Client: My target is a CheY-like chemotaxis protein from Actinoplanes, possibly a single domain of it. The site spans a helical face and neighbouring loops.

The target sequence is MAVLLIAEDDEDIAAVLTRVCRRAGVTVLRAPDGQAAFEMLEEQHPDALLTDLGMPRMDGWELIRKVRAHPEMSDMPVAILSGQITPGDPRAAELACAVLLKPCPNDRLVTAIQELLSHEHDQTCTG

My starting minibinder, 64 residues long, is MSVEEYIRRTIAENSDWGEEHLNILLILNEIDDVAALGGDPEEYEILVDIAIRRFRRYFLGEPQ

Consultant: Every structure and outcome here is predicted, not measured. Each candidate changes residues of the binder and is compared with the parent, the best design so far.

Client: Do methionine in place of Leu26 and tyrosine in place of Phe55 improve predicted binding?

Consultant: Yes, and both carry forward. On the binder's second helix, Met26 keeps leucine's contacts with target Lys102 and Pro103 and adds Leu17 and Leu81. Its flexible reach probably suits this hydrophobic patch. Position 55, on the third helix, stays off the target, though its contribution isn't isolated.

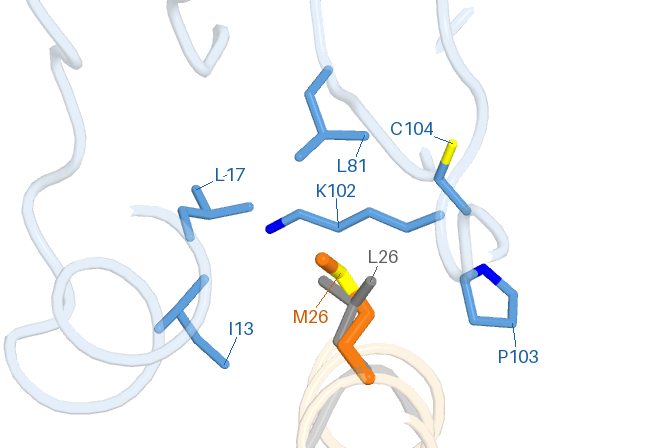
Methionine (orange) in place of Leu26 (gray), with target Leu17, Leu81, Lys102 and Pro103 in blue. Here and below, any dashes link polar atoms that lie close in one sampled model; a bond that most other predictions lack is treated as absent in the text.

Client: True or false: histidine in place of Asn23, with valine in place of Leu47, is predicted to outperform the parent.

Consultant: False, it would underperform badly. Asn23, on the second helix, touches target Ile13 and hydrogen-bonds to Lys102; Leu47, on the third, meets Arg19. The candidate has no reliable placement, so neither change can be singled out.

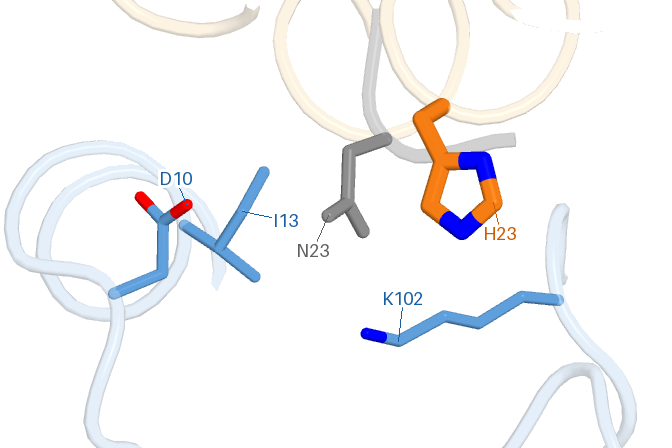
Histidine in place of Asn23, overlaid on the parent's pose near target Ile13 and Lys102.

Client: Where does the prediction put phenylalanine in place of Asn23, with aspartate in place of Leu47?

Consultant: Far below the parent, again without a dependable pose. Phenylalanine cannot keep the hydrogen bond to target Lys102, and aspartate puts charge where leucine was hydrophobic. Either could matter.

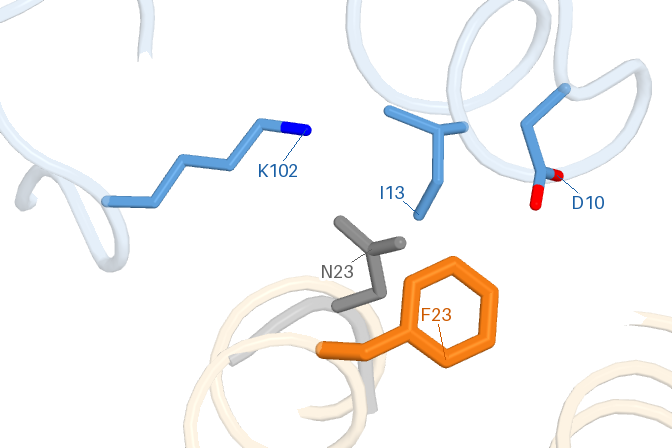
Phenylalanine in place of Asn23, overlaid on the parent's pose near target Ile13 and Lys102.

Client: Do arginine in place of Ser15 and histidine in place of Asn23 improve predicted binding?

Consultant: Yes, and this becomes the parent. His23 keeps the contact with target Ile13 and the hydrogen bond to Lys102, and now also rests against that lysine. Binder Met26 gains Ile13, while binder Glu19 loses its salt bridge to Lys102. Loop position 15 makes no lasting contact either way. Histidine's earlier setback may therefore reflect Val47, although Arg15 could be helping indirectly.

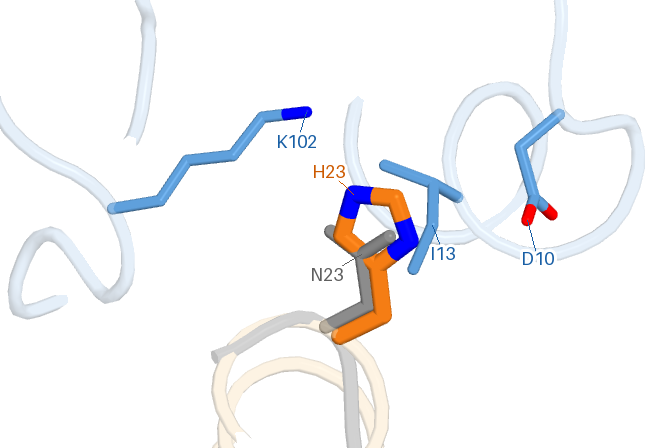
Histidine in place of Asn23, beside target Asp10, Ile13 and Lys102.

Client: True or false: tyrosine in place of Asn29, with methionine in place of Leu37, should beat the parent.

Consultant: False, it is predicted to underperform. Both sit on the second helix. Asn29 only grazes target Pro103 and Asn106, whereas tyrosine lies along Pro103, Cys104 and Pro105. Met37, however, mostly gives up leucine's contact with target Arg23.

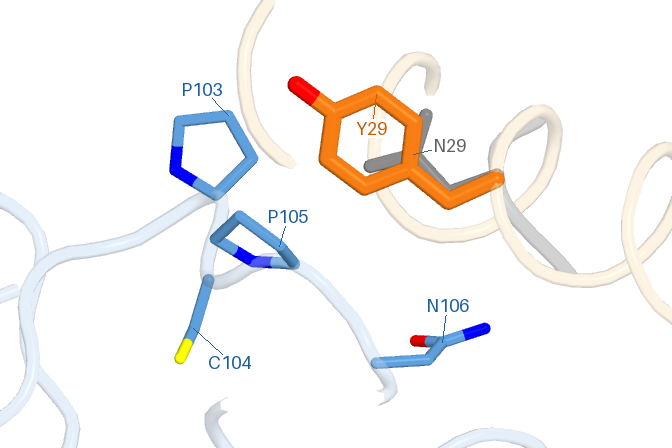
Tyrosine in place of Asn29, beside target Pro103 through Asn106.

Client: Where does tyrosine in place of Asn29 land with valine in place of Ile50?

Consultant: Below the parent, as modelled. Tyr29 covers the same target loop, and third-helix Val50 still touches target Asp12. The contacts don't explain the drop, but the recurring tyrosine is a suspect.

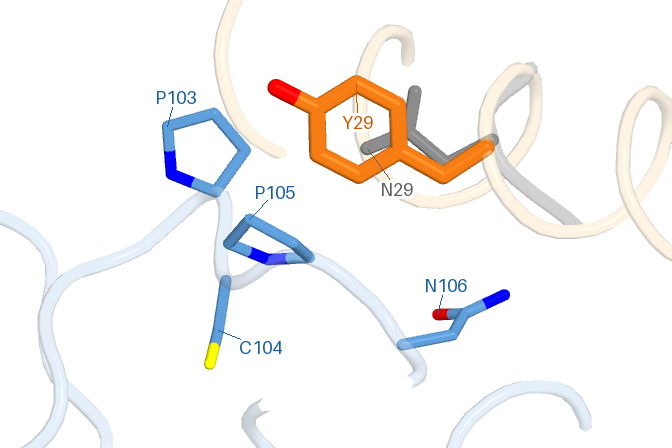
Tyrosine in place of Asn29, near target Pro103, Cys104 and Pro105.

Client: Do valine in place of Glu30 and serine in place of Glu43 improve predicted binding?

Consultant: No, they make it much worse. Second-helix Glu30 forms salt bridges with target Arg19 and Arg23, hydrogen-bonds to Asn106 and touches Val16; valine keeps only Val16. On the third helix, Ser43 reduces a salt bridge with Arg19 to a hydrogen bond. The arginines probably need those negative charges.

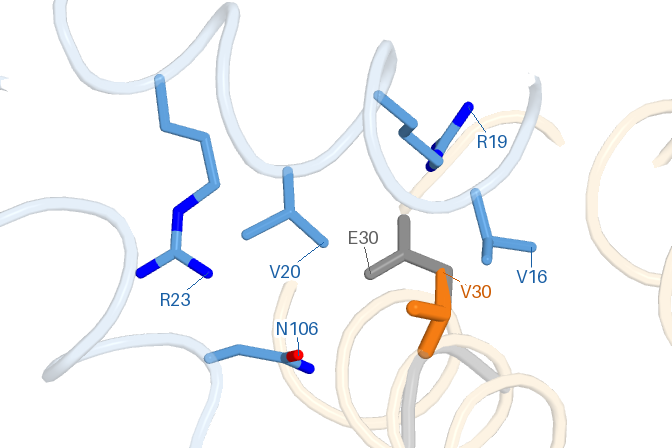
Valine in place of Glu30, facing target Val16, Arg19, Arg23 and Asn106.

Client: True or false: glutamine in place of Glu30, with tryptophan in place of Val34, would outperform the parent.

Consultant: False, it is predicted to fall far short. Glutamine retains target Val16 and Asn106 but loses the salt bridges, again suggesting that charge matters. One helical turn along, Val34 brushes target Arg19, while tryptophan finds no stable partner and may share the blame.

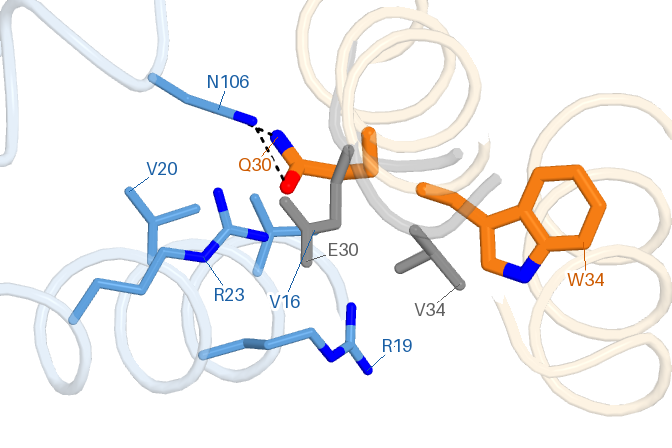
Glutamine in place of Glu30 and tryptophan in place of Val34, near target Arg19 and Arg23.

Client: Where do valine in place of Glu43 and glutamine in place of Leu47 land?

Consultant: Far below the parent, with no trustworthy predicted pose. Valine cannot form a salt bridge with target Arg19, and glutamine makes a light hydrophobic contact near Val16 and Arg19 polar. Both are plausible costs.

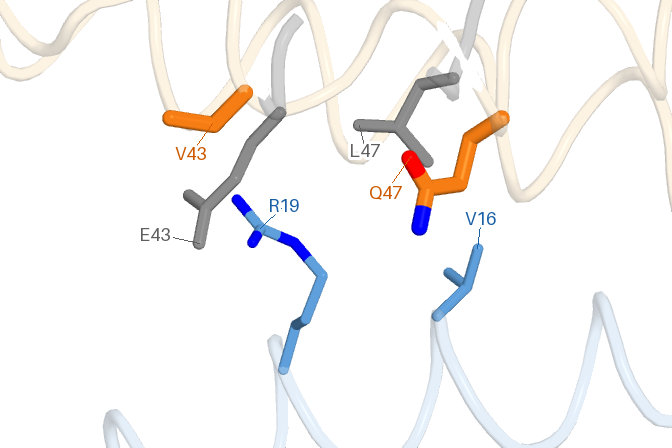
Valine in place of Glu43 and glutamine in place of Leu47, overlaid on the parent's pose near target Val16 and Arg19.

Client: Do alanine in place of Glu43 and tyrosine in place of Arg54 improve predicted binding?

Consultant: No, they make it worse. Alanine hardly reaches target Arg19. Third-helix Tyr54 rests against target Asp10 and Ile13 but gives up arginine's salt bridges to Asp10 and Asp12. Binder Asp33 also loses its bridge to target Arg23. New contacts elsewhere apparently don't repay the lost charge pairing.

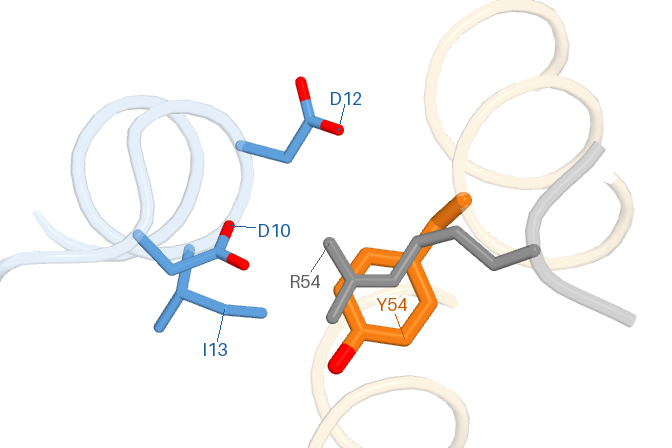
Tyrosine in place of Arg54, beside target Asp10, Asp12 and Ile13.

Client: True or false: valine in place of Leu22, with phenylalanine in place of Glu30, should beat the parent.

Consultant: False, it is predicted to do much worse. Phe30 covers target Val16, Arg19 and Val20 without glutamate's polar bonds, seemingly a poor trade. Second-helix Val22 keeps target Lys102 but swaps Gly83 for Pro103, which binder Leu25 loses.

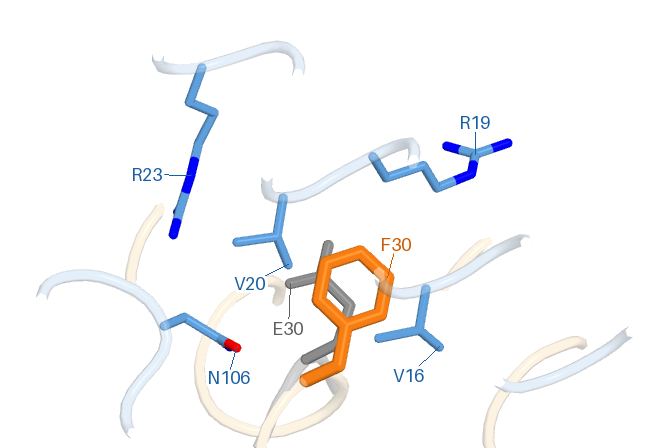
Phenylalanine in place of Glu30, facing target Val16, Arg19, Val20 and Arg23.

Client: Where do glutamine in place of Glu19 and phenylalanine in place of Leu37 land?

Consultant: Below the parent in the prediction. Glutamine removes a like charge on the second helix near target Asp52, but gains no contact. Phe37 loses leucine's contact with target Arg23, which may outweigh any relief.

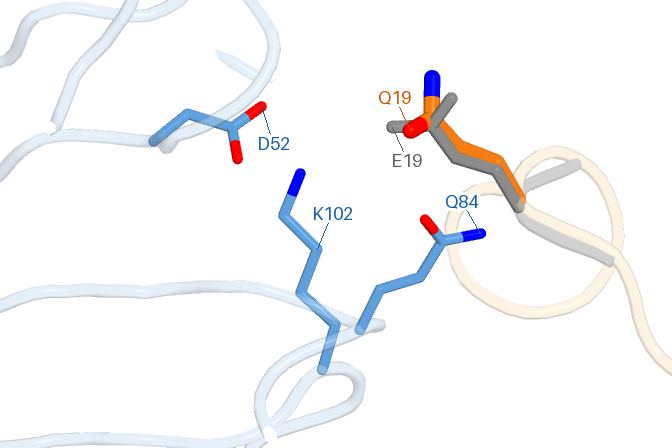
Glutamine in place of Glu19, near target Asp52, Gln84 and Lys102.

Client: Do arginine in place of Leu37 and aspartate in place of Glu45 improve predicted binding?

Consultant: No, they make it worse. Arg37 trades leucine's contact for a positive charge near target Arg19 and Arg23, which probably repel it. Third-helix position 45 stays clear of the target either way.

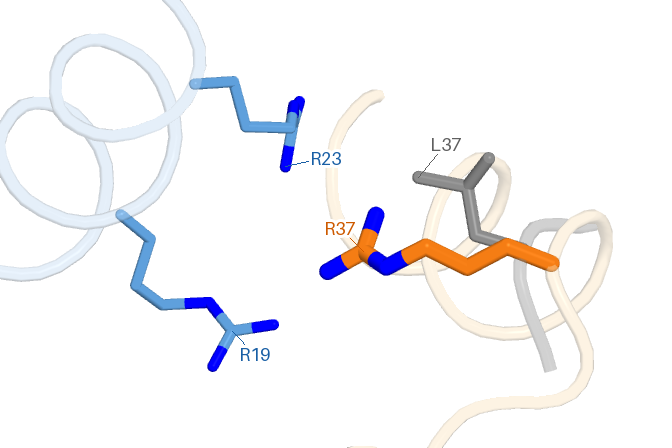
Arginine in place of Leu37, near target Arg19 and Arg23.

Client: True or false: phenylalanine in place of His23, with aspartate in place of Glu43, would outperform the parent.

Consultant: False, it is predicted to trail badly. Asp43 preserves the salt bridge to target Arg19, so suspicion falls on Phe23. It touches target Asp12, Ile13 and Val16 but abandons Lys102 and its hydrogen bond. Nearby, binder Leu22, Leu25 and Met26 lose target Gly83, Pro103 and Ile13, respectively.

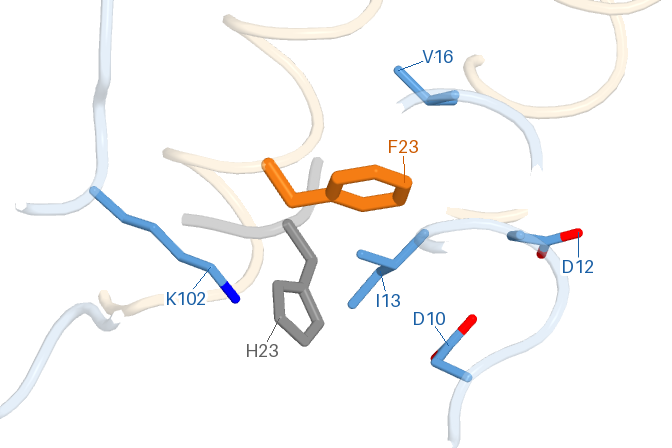
Phenylalanine in place of His23, among target Asp12, Ile13, Val16 and Lys102.

Client: Where do isoleucine in place of Leu22 and leucine in place of Ile27 land?

Consultant: Below the parent, as computed. Ile22 shifts from target Gly83 to Pro103, second-helix Leu27 shifts from Ile13 to Val16, and binder His23 no longer leans on Lys102. These side chains are isomers, so shape seems to matter.

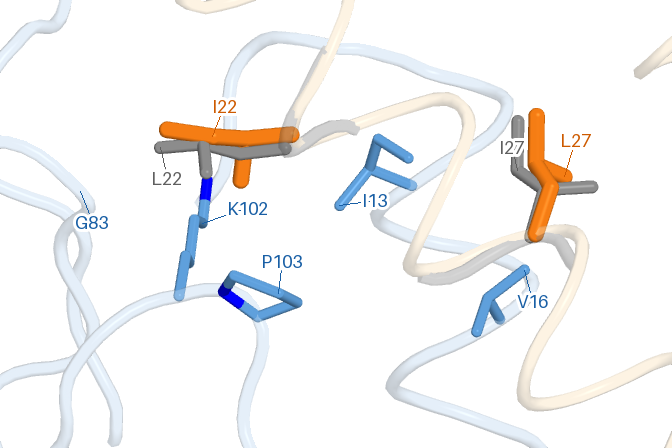
Isoleucine in place of Leu22 and leucine in place of Ile27, near target Ile13, Val16, Gly83 and Pro103.

Client: Do glutamine in place of Asn29 and tryptophan in place of Arg53 improve predicted binding?

Consultant: No, they make it much worse. Gln29 gains a hydrogen bond to the backbone of target Cys104. Third-helix Trp53 loses arginine's salt bridge to target Asp12 and offers no replacement, the likelier cause.

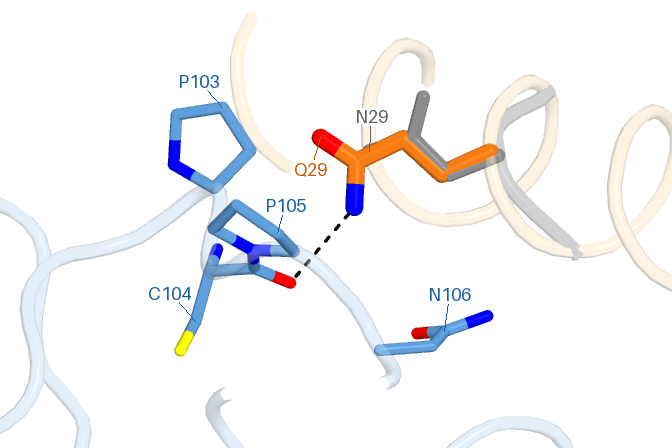
Glutamine in place of Asn29, beside target Pro103 through Asn106.

Client: True or false: leucine in place of Ile27, with phenylalanine in place of Leu47, should beat the parent.

Consultant: False, it is predicted to be far weaker. Leu27 exchanges firm contact with target Ile13 for glancing ones with Asp12, Ile13 and Val16. Phe47 presses on target Val16 and Arg19, which Leu47 only brushes; the ring may crowd them.

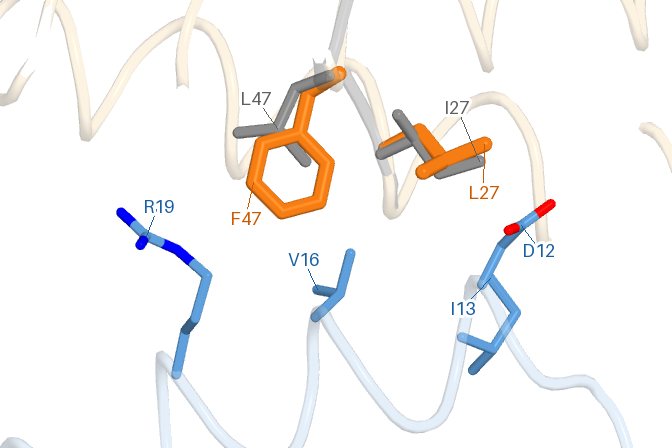
Leucine in place of Ile27 and phenylalanine in place of Leu47, near target Ile13, Val16 and Arg19.

Client: Where do tyrosine in place of Met26 and histidine in place of Glu43 land?

Consultant: Far below the parent, and the predicted placement is unreliable. Tyrosine may be too bulky for methionine's niche among target Ile13, Leu17, Lys102 and Pro103, while histidine removes a negative partner for Arg19.

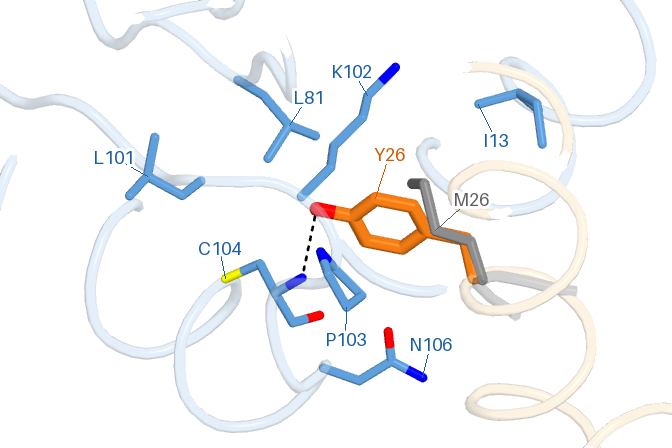
Tyrosine in place of Met26, overlaid on the parent's pose near target Ile13, Leu81, Lys102 and Pro103.

Client: Do tyrosine in place of Glu19 and phenylalanine in place of Leu47 improve predicted binding?

Consultant: No, they make it much worse. Tyr19 replaces a like-charge encounter with hydrogen bonds to target Asp52 and Lys102, which looks favorable. Phe47 again presses on target Val16 and Arg19, and its recurrence makes it the stronger suspect.

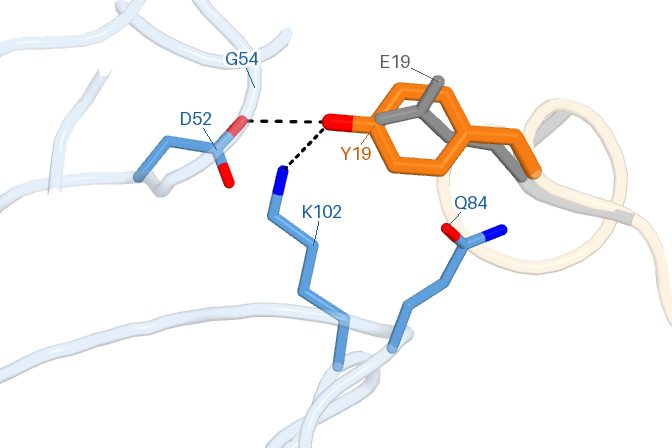
Tyrosine in place of Glu19, near target Asp52, Gln84 and Lys102.

Client: Which design is best overall?

Consultant: The one carrying Arg15, His23, Met26 and Tyr55. It is predicted to bind far better than the start, with a confidently modelled interface.

Its sequence is MSVEEYIRRTIAENRDWGEEHLHILMILNEIDDVAALGGDPEEYEILVDIAIRRYRRYFLGEPQ

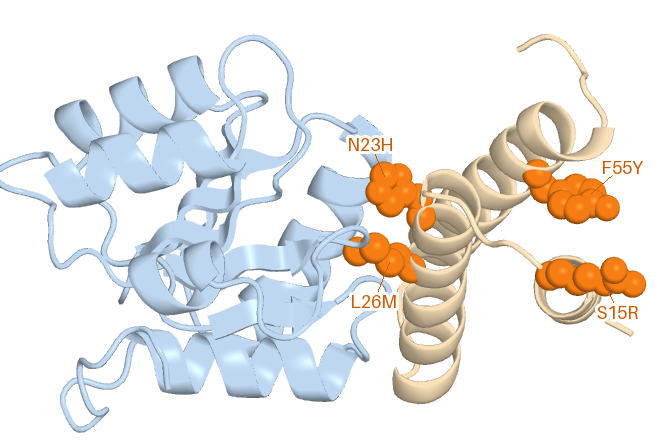
The final complex, with the target pale blue, the binder pale orange and changed side chains as orange spheres.

Client: What does this target want from a binder?

Consultant: The predictions favor a hydrophobic centre flanked by matched charges, though paired changes leave individual roles inferred. At the binder's centre, they favor flexible Met26 reaching target Leu17, Ile27 against Ile13, Leu22 and Leu25 along the target's loops, and His23 as a ring that can hydrogen-bond to Lys102.

On one flank, acidic binder Glu30, Asp33 and Glu43 meet target Arg19 and Arg23, with Leu37 resting against Arg23. On the other, basic binder Arg53 and Arg54 meet the target's Asp10 and Asp12 patch.

The predictions argue against neutralizing those salt bridges, putting positive charge at binder position 37, or replacing Leu47. They also disfavor phenylalanine at 23 and tyrosine at 26 or 29: extra contact alone is no guarantee of better predicted binding.